# Mutations in a minibinder against Tetratricopeptide TPR_2 repeat protein

The target was Tetratricopeptide TPR_2 repeat protein from Chlorobiaceae.

Target sequence: MIHVRKHFGSILKTLALPVLLGGMTVFSSCASPSSKEIDNLQQQVWKNSGDADAWFRLGNAFARNEQYRKASEAYREALSIDPEKEQLLAALGAASFNQGNYREALVYFTKYQALAPDDSLRNYDIGNVLLQMREYDKAIAAYRRAIENSVSFDEAYYNLGVCYARTGRAAEAEEIYELLVKKNNYLAVSLKNHFKSADSARQKAPKP

Starting binder sequence: SMTGQEMFKKLKEVLEEMIENNDDLDEDDKITEEDLDELKDYVKSQMPDIFNNPILRMLFFELIEELKKKLKK

Co-folded model of the target and the binder:
Amino acid sequence: MIHVRKHFGSILKTLALPVLLGGMTVFSSCASPSSKEIDNLQQQVWKNSGDADAWFRLGNAFARNEQYRKASEAYREALSIDPEKEQLLAALGAASFNQGNYREALVYFTKYQALAPDDSLRNYDIGNVLLQMREYDKAIAAYRRAIENSVSFDEAYYNLGVCYARTGRAAEAEEIYELLVKKNNYLAVSLKNHFKSADSARQKAPKP
Amino acid sequence: SMTGQEMFKKLKEVLEEMIENNDDLDEDDKITEEDLDELKDYVKSQMPDIFNNPILRMLFFELIEELKKKLKK
Repeated sequence: MIHVRKHFGSILKTLALPVLLGGMTVFSSCASPSSKEIDNLQQQVWKNSGDADAWFRLGNAFARNEQYRKASEAYREALSIDPEKEQLLAALGAASFNQGNYREALVYFTKYQALAPDDSLRNYDIGNVLLQMREYDKAIAAYRRAIENSVSFDEAYYNLGVCYARTGRAAEAEEIYELLVKKNNYLAVSLKNHFKSADSARQKAPKP
Repeated sequence: SMTGQEMFKKLKEVLEEMIENNDDLDEDDKITEEDLDELKDYVKSQMPDIFNNPILRMLFFELIEELKKKLKK
């Protein structure tokens, strides 16, 4: 902890600040070092197409370059070679999610979750897929599993609150809001904005 | 504002540079494998846009393992 704050604290604070006007980041991607990395890794898989780790690294390089379809293709090759590499289920789920292929993402994340059913992050990822699919009741169930063994999982509480607000469960959404306020968590403000939108719509409703 | 993807790219560049220059640090200031393991918890608490995104979280864990290998060399 102390060493991490010593080495990384100021840099991480700077990176966490949402100021796009930092300027210097504009040209850091012009060097295209990711393109060189992809070319090198493609050569490695061409020389040994049976190396699952090489395919996995190639998939990761495509994902870093936001080429999620090509990342999925590389991850599927790795999975066909090494079906026991559990990380590939998470990788395929995540890459499918970023492509908007939510049904496919749900298949992979469900397989990954089955290997550790109580894992909070695995249940959270399923909740996020279901939320994007607007399957709010199923998303609520997944987020509740995510917080069951991790009472400090603030993003899962927030998304649970959003699901409650969108399904007209105002009392449950208010309970989440109050919990986030007690934690002094900035997500409380974001959640309250979902209530303001619902209140505005209700106030505009015609009355006789 | 900076996206989680942009944050990860900058984090990767900074960490790689710090590890490449690690041998130039005084012995008490050297970055260790334990420091890199503790960074996971620090990023979880301080950079949720990376940690709560499943693709960026996976890429971050792989980066940490690669940097640990560089420390051994």

Every structure and outcome described here was predicted by computation, and none was measured.

## Binder helices 1, 3 and 4

The first candidate changed binder Leu15 to Tyr and Pro48 to Asn, and the predicted effect was strongly negative relative to the starting design. Leu15, in helix 1, had rested against target Phe8, while Pro48, in helix 3, had only grazed target Glu155 and Tyr186. The mutant could not be placed reliably on the target, so no new contacts explained the loss. The starting design remained the running best.

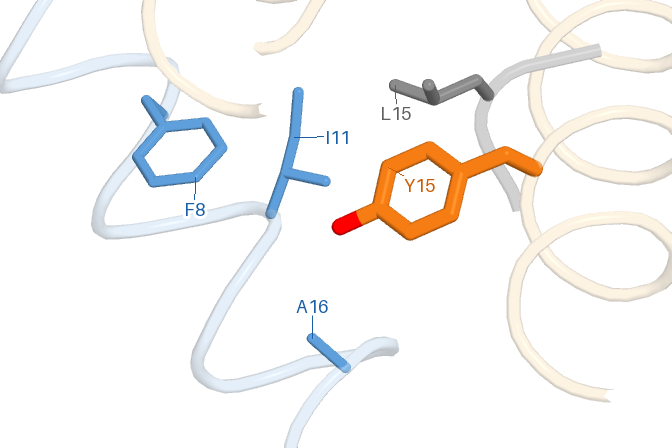
Binder Leu15 to Tyr near target Phe8, Ile11 and Ala16, with the old side chain gray, the new one orange and target residues blue. Each close-up shows one of several predicted models, with close polar atoms joined by dashes; a bond that most other predictions lack is treated as absent in the text.

With binder Ile55 to Met and Glu65 to Arg, the modelled interface improved. Ile55, in helix 4, had touched target Ala63 and Ala94; methionine kept both and also reached Tyr68 and Ala95. Alanines leave room for a partner's nonpolar side chain, which a flexible methionine may have used. Position 65 had no stable contact before or after, making Met55 the likelier contributor, although it was not tested alone. Both mutations were carried forward.

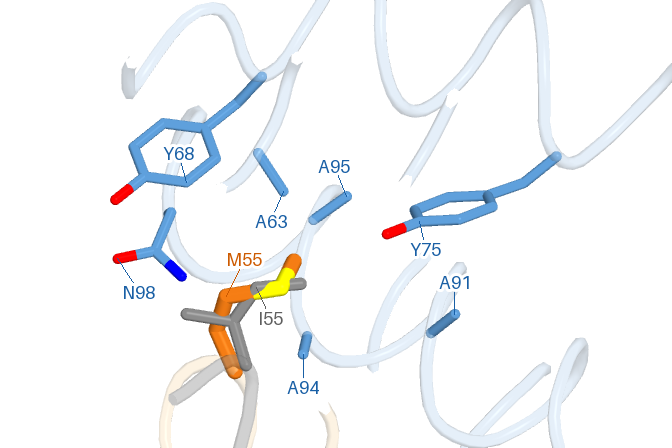
Binder Ile55 to Met among target Ala63, Tyr68, Ala94 and Ala95.

Binder Asp28 to Asn, Pro48 to Ser and Met58 to Phe were together predicted to be helpful. Met58 had lain against target Phe56 and Ala91, and phenylalanine added Gln87 and Ala90, suggesting that a broad ring covered this patch more fully. Position 28 still only brushed target His3, and position 48 had no lasting partner. Nearby, binder Asn52 and Asn53 gained hydrogen bonds to target Tyr124 and Asn98, respectively, although binder Met47 and Pro54 lost some packing. All three mutations entered the running best, with their separate effects unresolved.

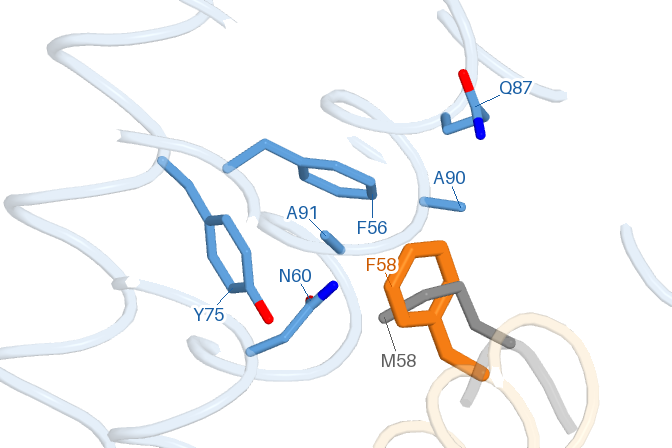
Binder Met58 to Phe beside target Phe56, Gln87, Ala90 and Ala91.

The next candidate combined binder Lys9 to Asp with two reversions, Met55 to Ile and Phe58 to Met, and the modelled interface deteriorated sharply. No dependable arrangement of the complex emerged. The reversions removed side chains that had spread across the alanine-rich surface around target Ala91 and Ala94. Lys9 had been close to target Glu66, forming a salt bridge with it in the starting design, so an aspartate might also have been repelled. None of the mutations was kept.

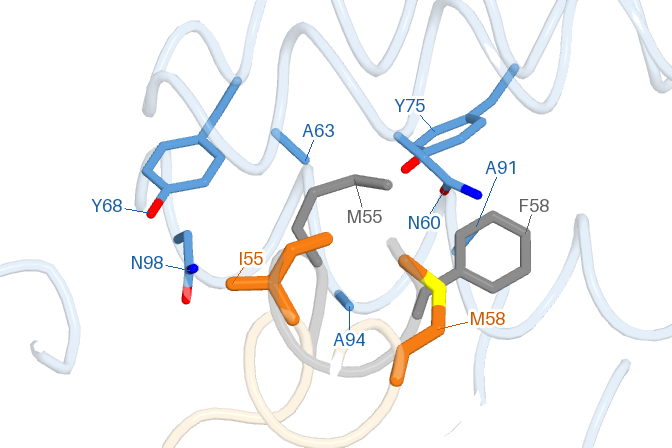
Binder Met55 to Ile and Phe58 to Met, with target Ala63, Tyr68, Tyr75, Ala91 and Ala94.

## The face toward the target's N-terminal segment

For binder Lys10 to Tyr, Ile31 to Gln and Arg65 to Thr, the predicted effect was strongly negative. Position 10 exchanged target Phe27 for Val19, the loop residue Gln31 formed a hydrogen bond to target His7, and position 65 lost its faint contact with target Phe56 and Gln87. The binder shifted, separating its Leu39 from target Phe8 and its Tyr42 from target Leu12. The new hydrogen bond apparently did not offset the lost nonpolar packing, and the candidate was dropped.

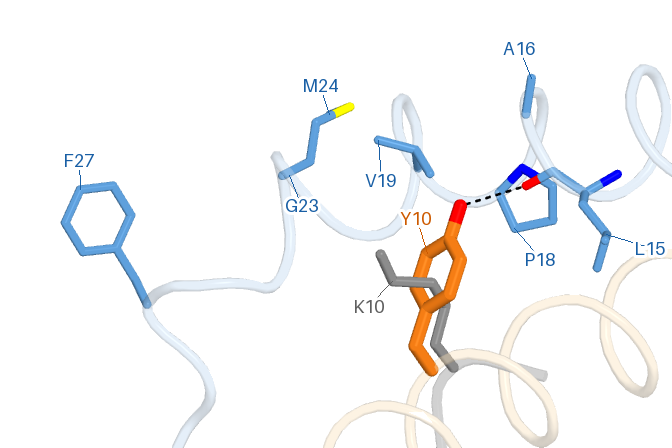
Binder Lys10 to Tyr near target Val19, Gly23, Met24 and Phe27.

Binder Glu13 to Gln and Asp35 to Asn were predicted to be harmless, leaving the running best in place. Position 13 gave up a marginal contact with target Phe27. In helix 2, Asn35 stayed against target Phe8 and added His7. Each mutation replaced an acid with a similarly shaped amide, so neither negative charge appeared necessary.

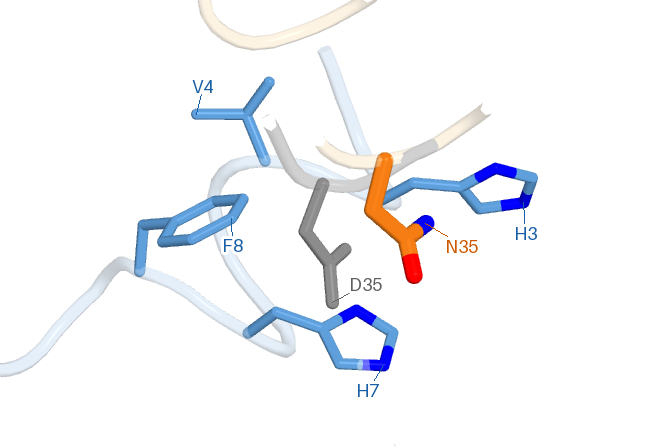
Binder Asp35 to Asn beside target His3, Val4, His7 and Phe8.

The modelled interface deteriorated when binder helix 1 received Phe8 to Trp, Lys9 to Ile and Leu11 to Val. Tryptophan retained the contact with target Arg64, whereas position 9 left target Arg64 and Glu66 for a glancing contact with Ser34. Val11 kept target Leu15 and added Ile11 and Thr14 as the binder moved. Wider contact with the N-terminal segment thus brought no net predicted benefit, and the mutations were discarded without a clear culprit.

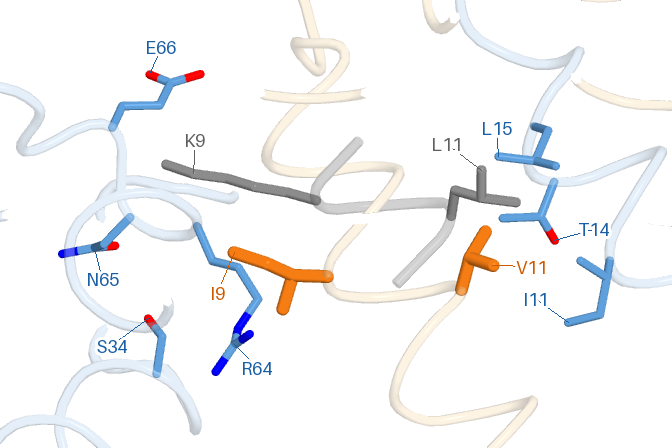
Binder Leu11 to Val and Lys9 to Ile, with target Ile11, Thr14, Leu15, Ser34, Arg64 and Glu66.

## Binder helix 4 and the target's central helices

Binder Lys10 to Met, Pro54 to Arg and Phe61 to Trp were predicted to be harmful and were not retained. Position 10 lost target Phe27. Arg54 preserved the contacts with target Ala94 and Phe97 and extended to Asn128, while Trp61 met target Leu121 as phenylalanine had. Proline often suits the first turn of a helix, so its removal may have loosened helix 4, but losing the lysine was also a possible cause.

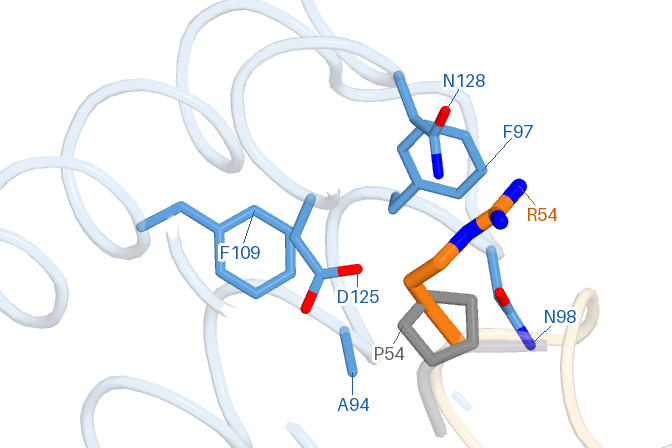
Binder Pro54 to Arg near target Ala94, Phe97 and Asn128.

Changing binder Glu38 to Asp and Leu59 to Phe had a strongly negative predicted effect. Position 38 went from skimming target Arg5 to lying against target Phe8. Phe59 met target Asn60, Ala63 and Arg64 just as leucine had, but binder Gln5, Phe8 and Lys12 lost their hydrogen bond or packing with Arg64. The larger ring may have disturbed the way helix 1 gathered around that arginine. The running best was unchanged.

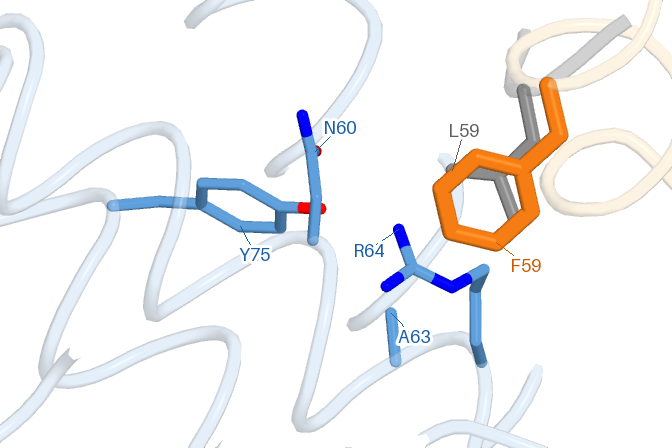
Binder Leu59 to Phe beside target Asn60, Ala63, Arg64 and Tyr75.

After binder Glu34 to Leu and Arg57 to Gly, the modelled interface deteriorated greatly. Glu34 had merely brushed target Met1, but Arg57 had leaned on target Leu121 and formed a salt bridge with Asp125. Neither replacement held a consistent contact, and the binder shifted, parting its Phe51 from target Phe153. Glycine offers neither charge nor side-chain packing and tends to destabilize helices, so it was the more probable cause. Both mutations were rejected.

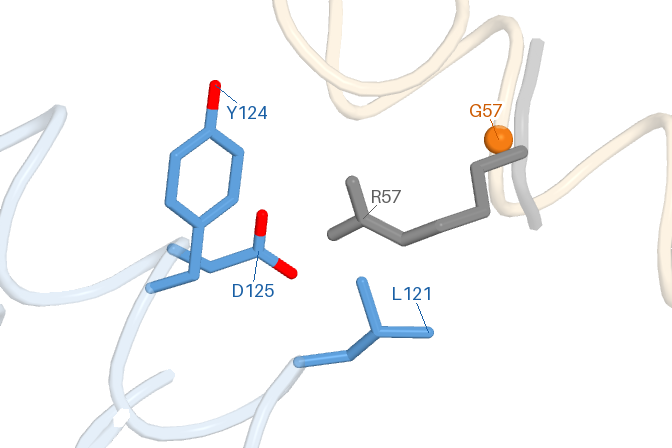
Binder Arg57 to Gly opposite target Leu121, Tyr124 and Asp125.

A candidate carrying binder Lys10 to Val and Glu62 to Asn was predicted to be very harmful. Position 10 moved from target Phe27 to Met24. Asn62 still touched target Phe56 but lacked the glutamate's hydrogen bond to Gln87, perhaps because it was shorter. The binder also repositioned, and helix 2 lost packing with target Phe8 and Leu12, as in the Tyr10 candidate. That shared pattern cast suspicion on the loss of Lys10, and neither mutation was kept.

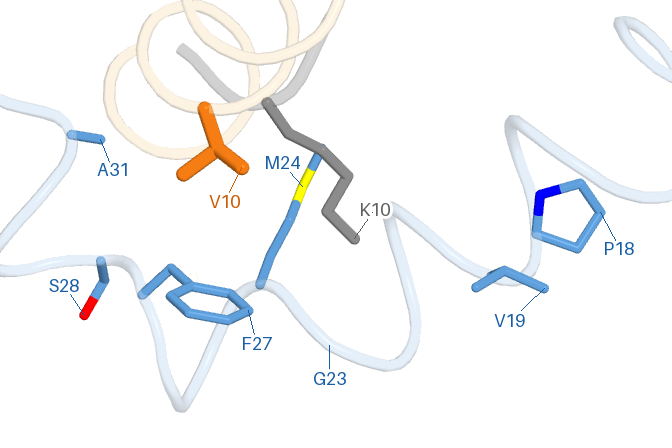
Binder Lys10 to Val near target Gly23, Met24 and Phe27.

For binder Met7 to Gln, Lys10 to Arg and Met55 to Val, the predicted effect was positive. Arg10 traded contact with target Phe27 for a hydrogen bond to the backbone of Gly23, a role suited to its long, hydrogen-donating side chain. Val55 kept target Ala63, Tyr68 and Ala94, released Tyr75 and Ala95, and gained Asn98, suggesting that methionine's length was dispensable. Position 7 had no persistent contact in either form. No single mutation could be credited, and all three joined the running best.

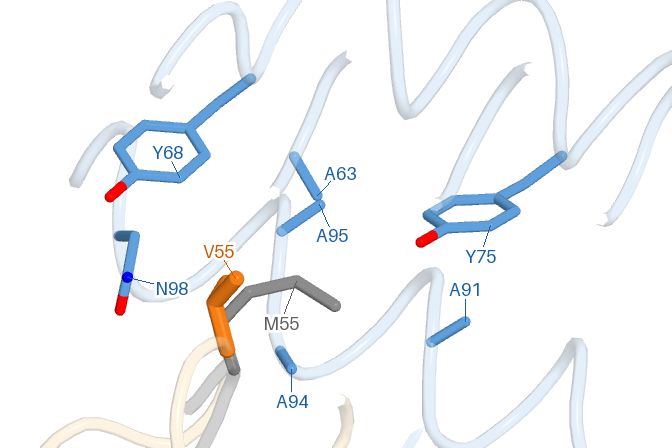
Binder Met55 to Val among target Ala63, Tyr68, Ala94 and Asn98.

Binder Glu38 to Arg and Val55 to Arg made the modelled interface deteriorate severely, and both were discarded. The binder no longer had a well-defined placement. Glu38 had made only slight contact with target Phe8, whereas Val55 had sat among target Ala63, Tyr68, Ala94 and Asn98. A site that had accommodated isoleucine, methionine and valine was plausibly unable to bury a large charged group, although Arg38 could have contributed.

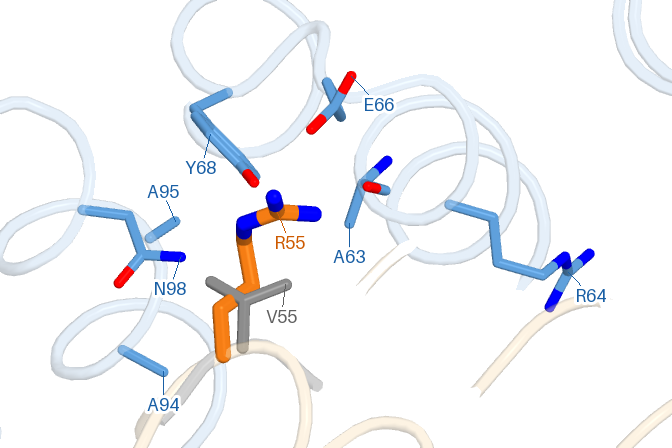
Binder Val55 to Arg, laid onto the earlier design's pose, with target Ala63, Tyr68, Ala94 and Asn98.

## Contacts along binder helices 1, 2 and 3

The predicted effect of binder Glu34 to Asp and Asp35 to Phe was neutral. Position 34 had no regular partner before or after, and Phe35 added target Ile11 to the existing contact with target Phe8. An aromatic ring seemed chemically suited to these neighbours, so the contacts did not explain the lack of benefit. The mutations were not adopted.

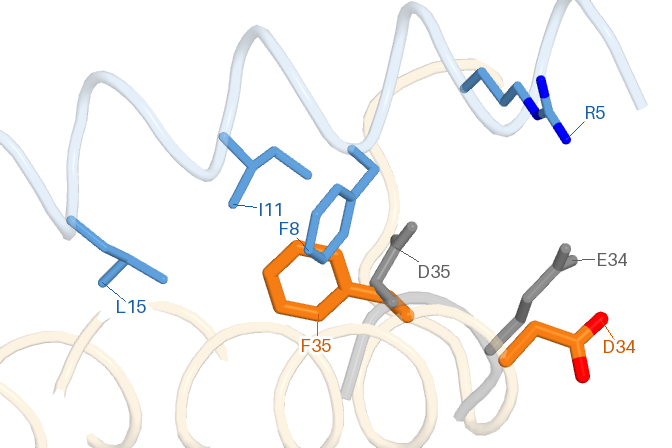
Binder Asp35 to Phe and Glu34 to Asp, with target Arg5, Phe8, Ile11 and Leu15.

Binder Phe8 to Val, Lys30 to Glu and Phe51 to Leu were predicted to be highly harmful. Phe51, in helix 3, had nestled among target Leu121, Tyr124, Phe153 and Glu155, whereas leucine scarcely reached Tyr124. Position 8 left target Arg64 for Phe27, and position 30 lost a weak contact with target Arg5. As the binder moved, its Gln5 also disengaged from target Arg64 and Glu66. Either lost ring could have mattered, since flat aromatic faces fit well against both arginine and other rings. The running best stood.

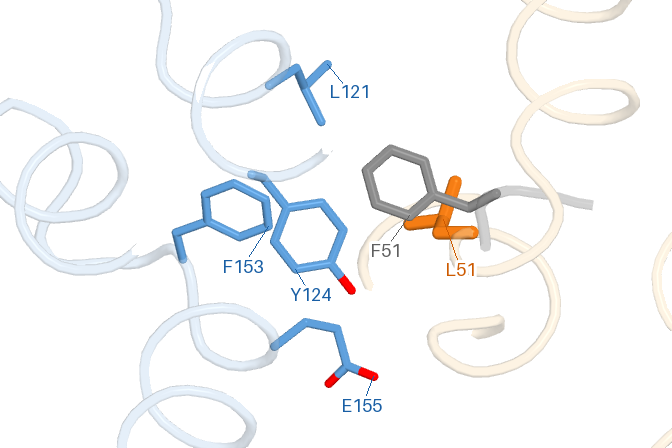
Binder Phe51 to Leu among target Leu121, Tyr124, Phe153 and Glu155.

With binder Val14 to Lys and Asn28 to Asp, the modelled interface was about as good as before. Lys14 reached target Thr14 and Leu15, where valine had lacked a stable partner, and loop position 28 exchanged a light touch on target Arg5 for one on His7. Extra contact with the N-terminal segment again appeared to count for little, and neither mutation was carried forward.

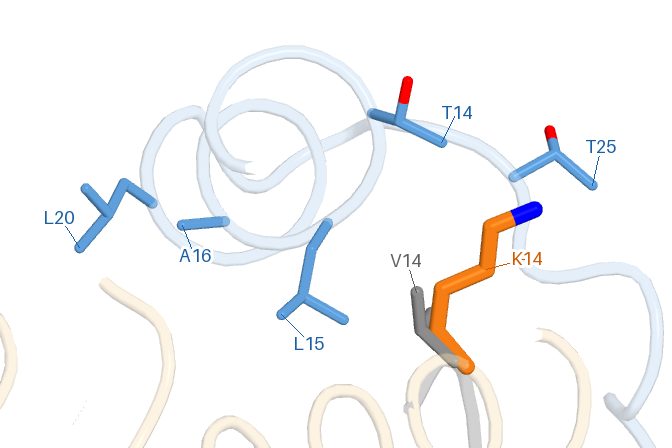
Binder Val14 to Lys near target Thr14, Leu15 and Ala16.

Mutating binder Gln5 to Val and Glu13 to Ser was predicted to be harmless. Val5 stayed against target Glu66 but lost the hydrogen bond to the backbone of Arg64, while position 13 remained without a steady partner. Binder Lys9 gained a hydrogen bond to target Asn65, so the lost bond may have been either compensated or unimportant. The running best was retained.

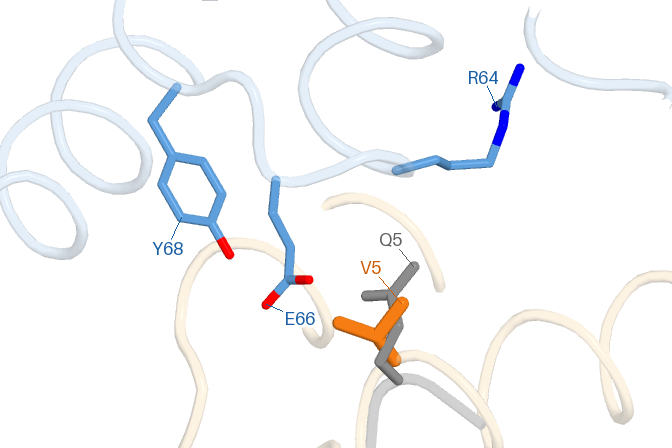
Binder Gln5 to Val beside target Arg64, Glu66 and Tyr68.

Binder Glu17 to Val and Asp35 to Ser had essentially no predicted effect and were not taken up. Position 17 lost a tenuous contact with target Phe27, and Ser35 touched target His7 as well as Phe8. The binder shifted, bringing helix 1 against target Phe8, Ile11 and Leu15. Because candidates with asparagine, phenylalanine or serine at position 35 all matched those with aspartate, this site appeared permissive.

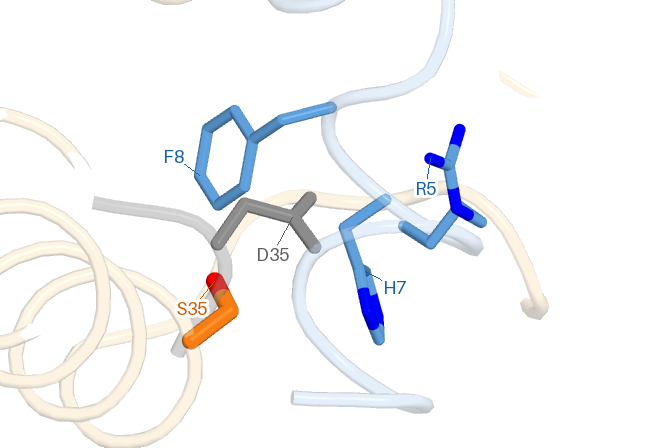
Binder Asp35 to Ser beside target Arg5, His7 and Phe8.

## The interface as a whole

The best design overall was the candidate that introduced Gln7, Arg10 and Val55 while inheriting Asn28, Ser48, Phe58 and Arg65. Its interface was modelled with confidence and was greatly improved over that of the starting design.

Final binder sequence: SMTGQEQFKRLKEVLEEMIENNDDLDENDKITEEDLDELKDYVKSQMSDIFNNPVLRFLFFELIRELKKKLKK

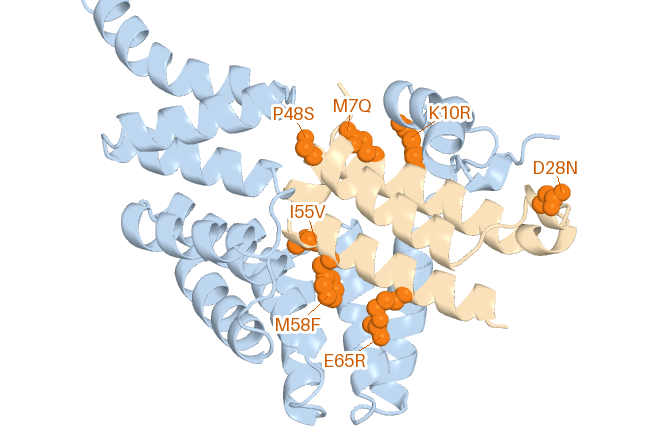
The whole final complex, with the target pale blue, the binder pale orange and side chains that differ from the start as orange spheres.

The predictions favored an interface carried by binder helices 3 and 4, although each preference was inferred from mutations made in groups. The target's alanine-rich surface suited a nonpolar residue such as valine or methionine at binder position 55, phenylalanine at 58 and leucine at 59, with Pro54 against target Ala94 and Phe97. Beside this core, the favored designs placed an aromatic Phe51 near target Tyr124 and Phe153 and paired Arg57 with target Asp125. Binder Asn52 and Asn53 supplied hydrogen bonds but were never varied, while Phe61 and Glu62 covered target Leu121 and Phe56, respectively. In helix 1, the predictions favored Phe8 against target Arg64 and a long, positively charged side chain at position 10.

The changes to avoid, by the same predictions, were a bulky charged residue at binder position 55, glycine at 57, an aromatic ring at 59, an acid at 9, an uncharged residue at 10, and loss of the rings at 8 and 51. Binder positions 5, 13, 14, 17, 28 and 35 tolerated substitution, and added packing against the target's N-terminal segment offered little predicted gain.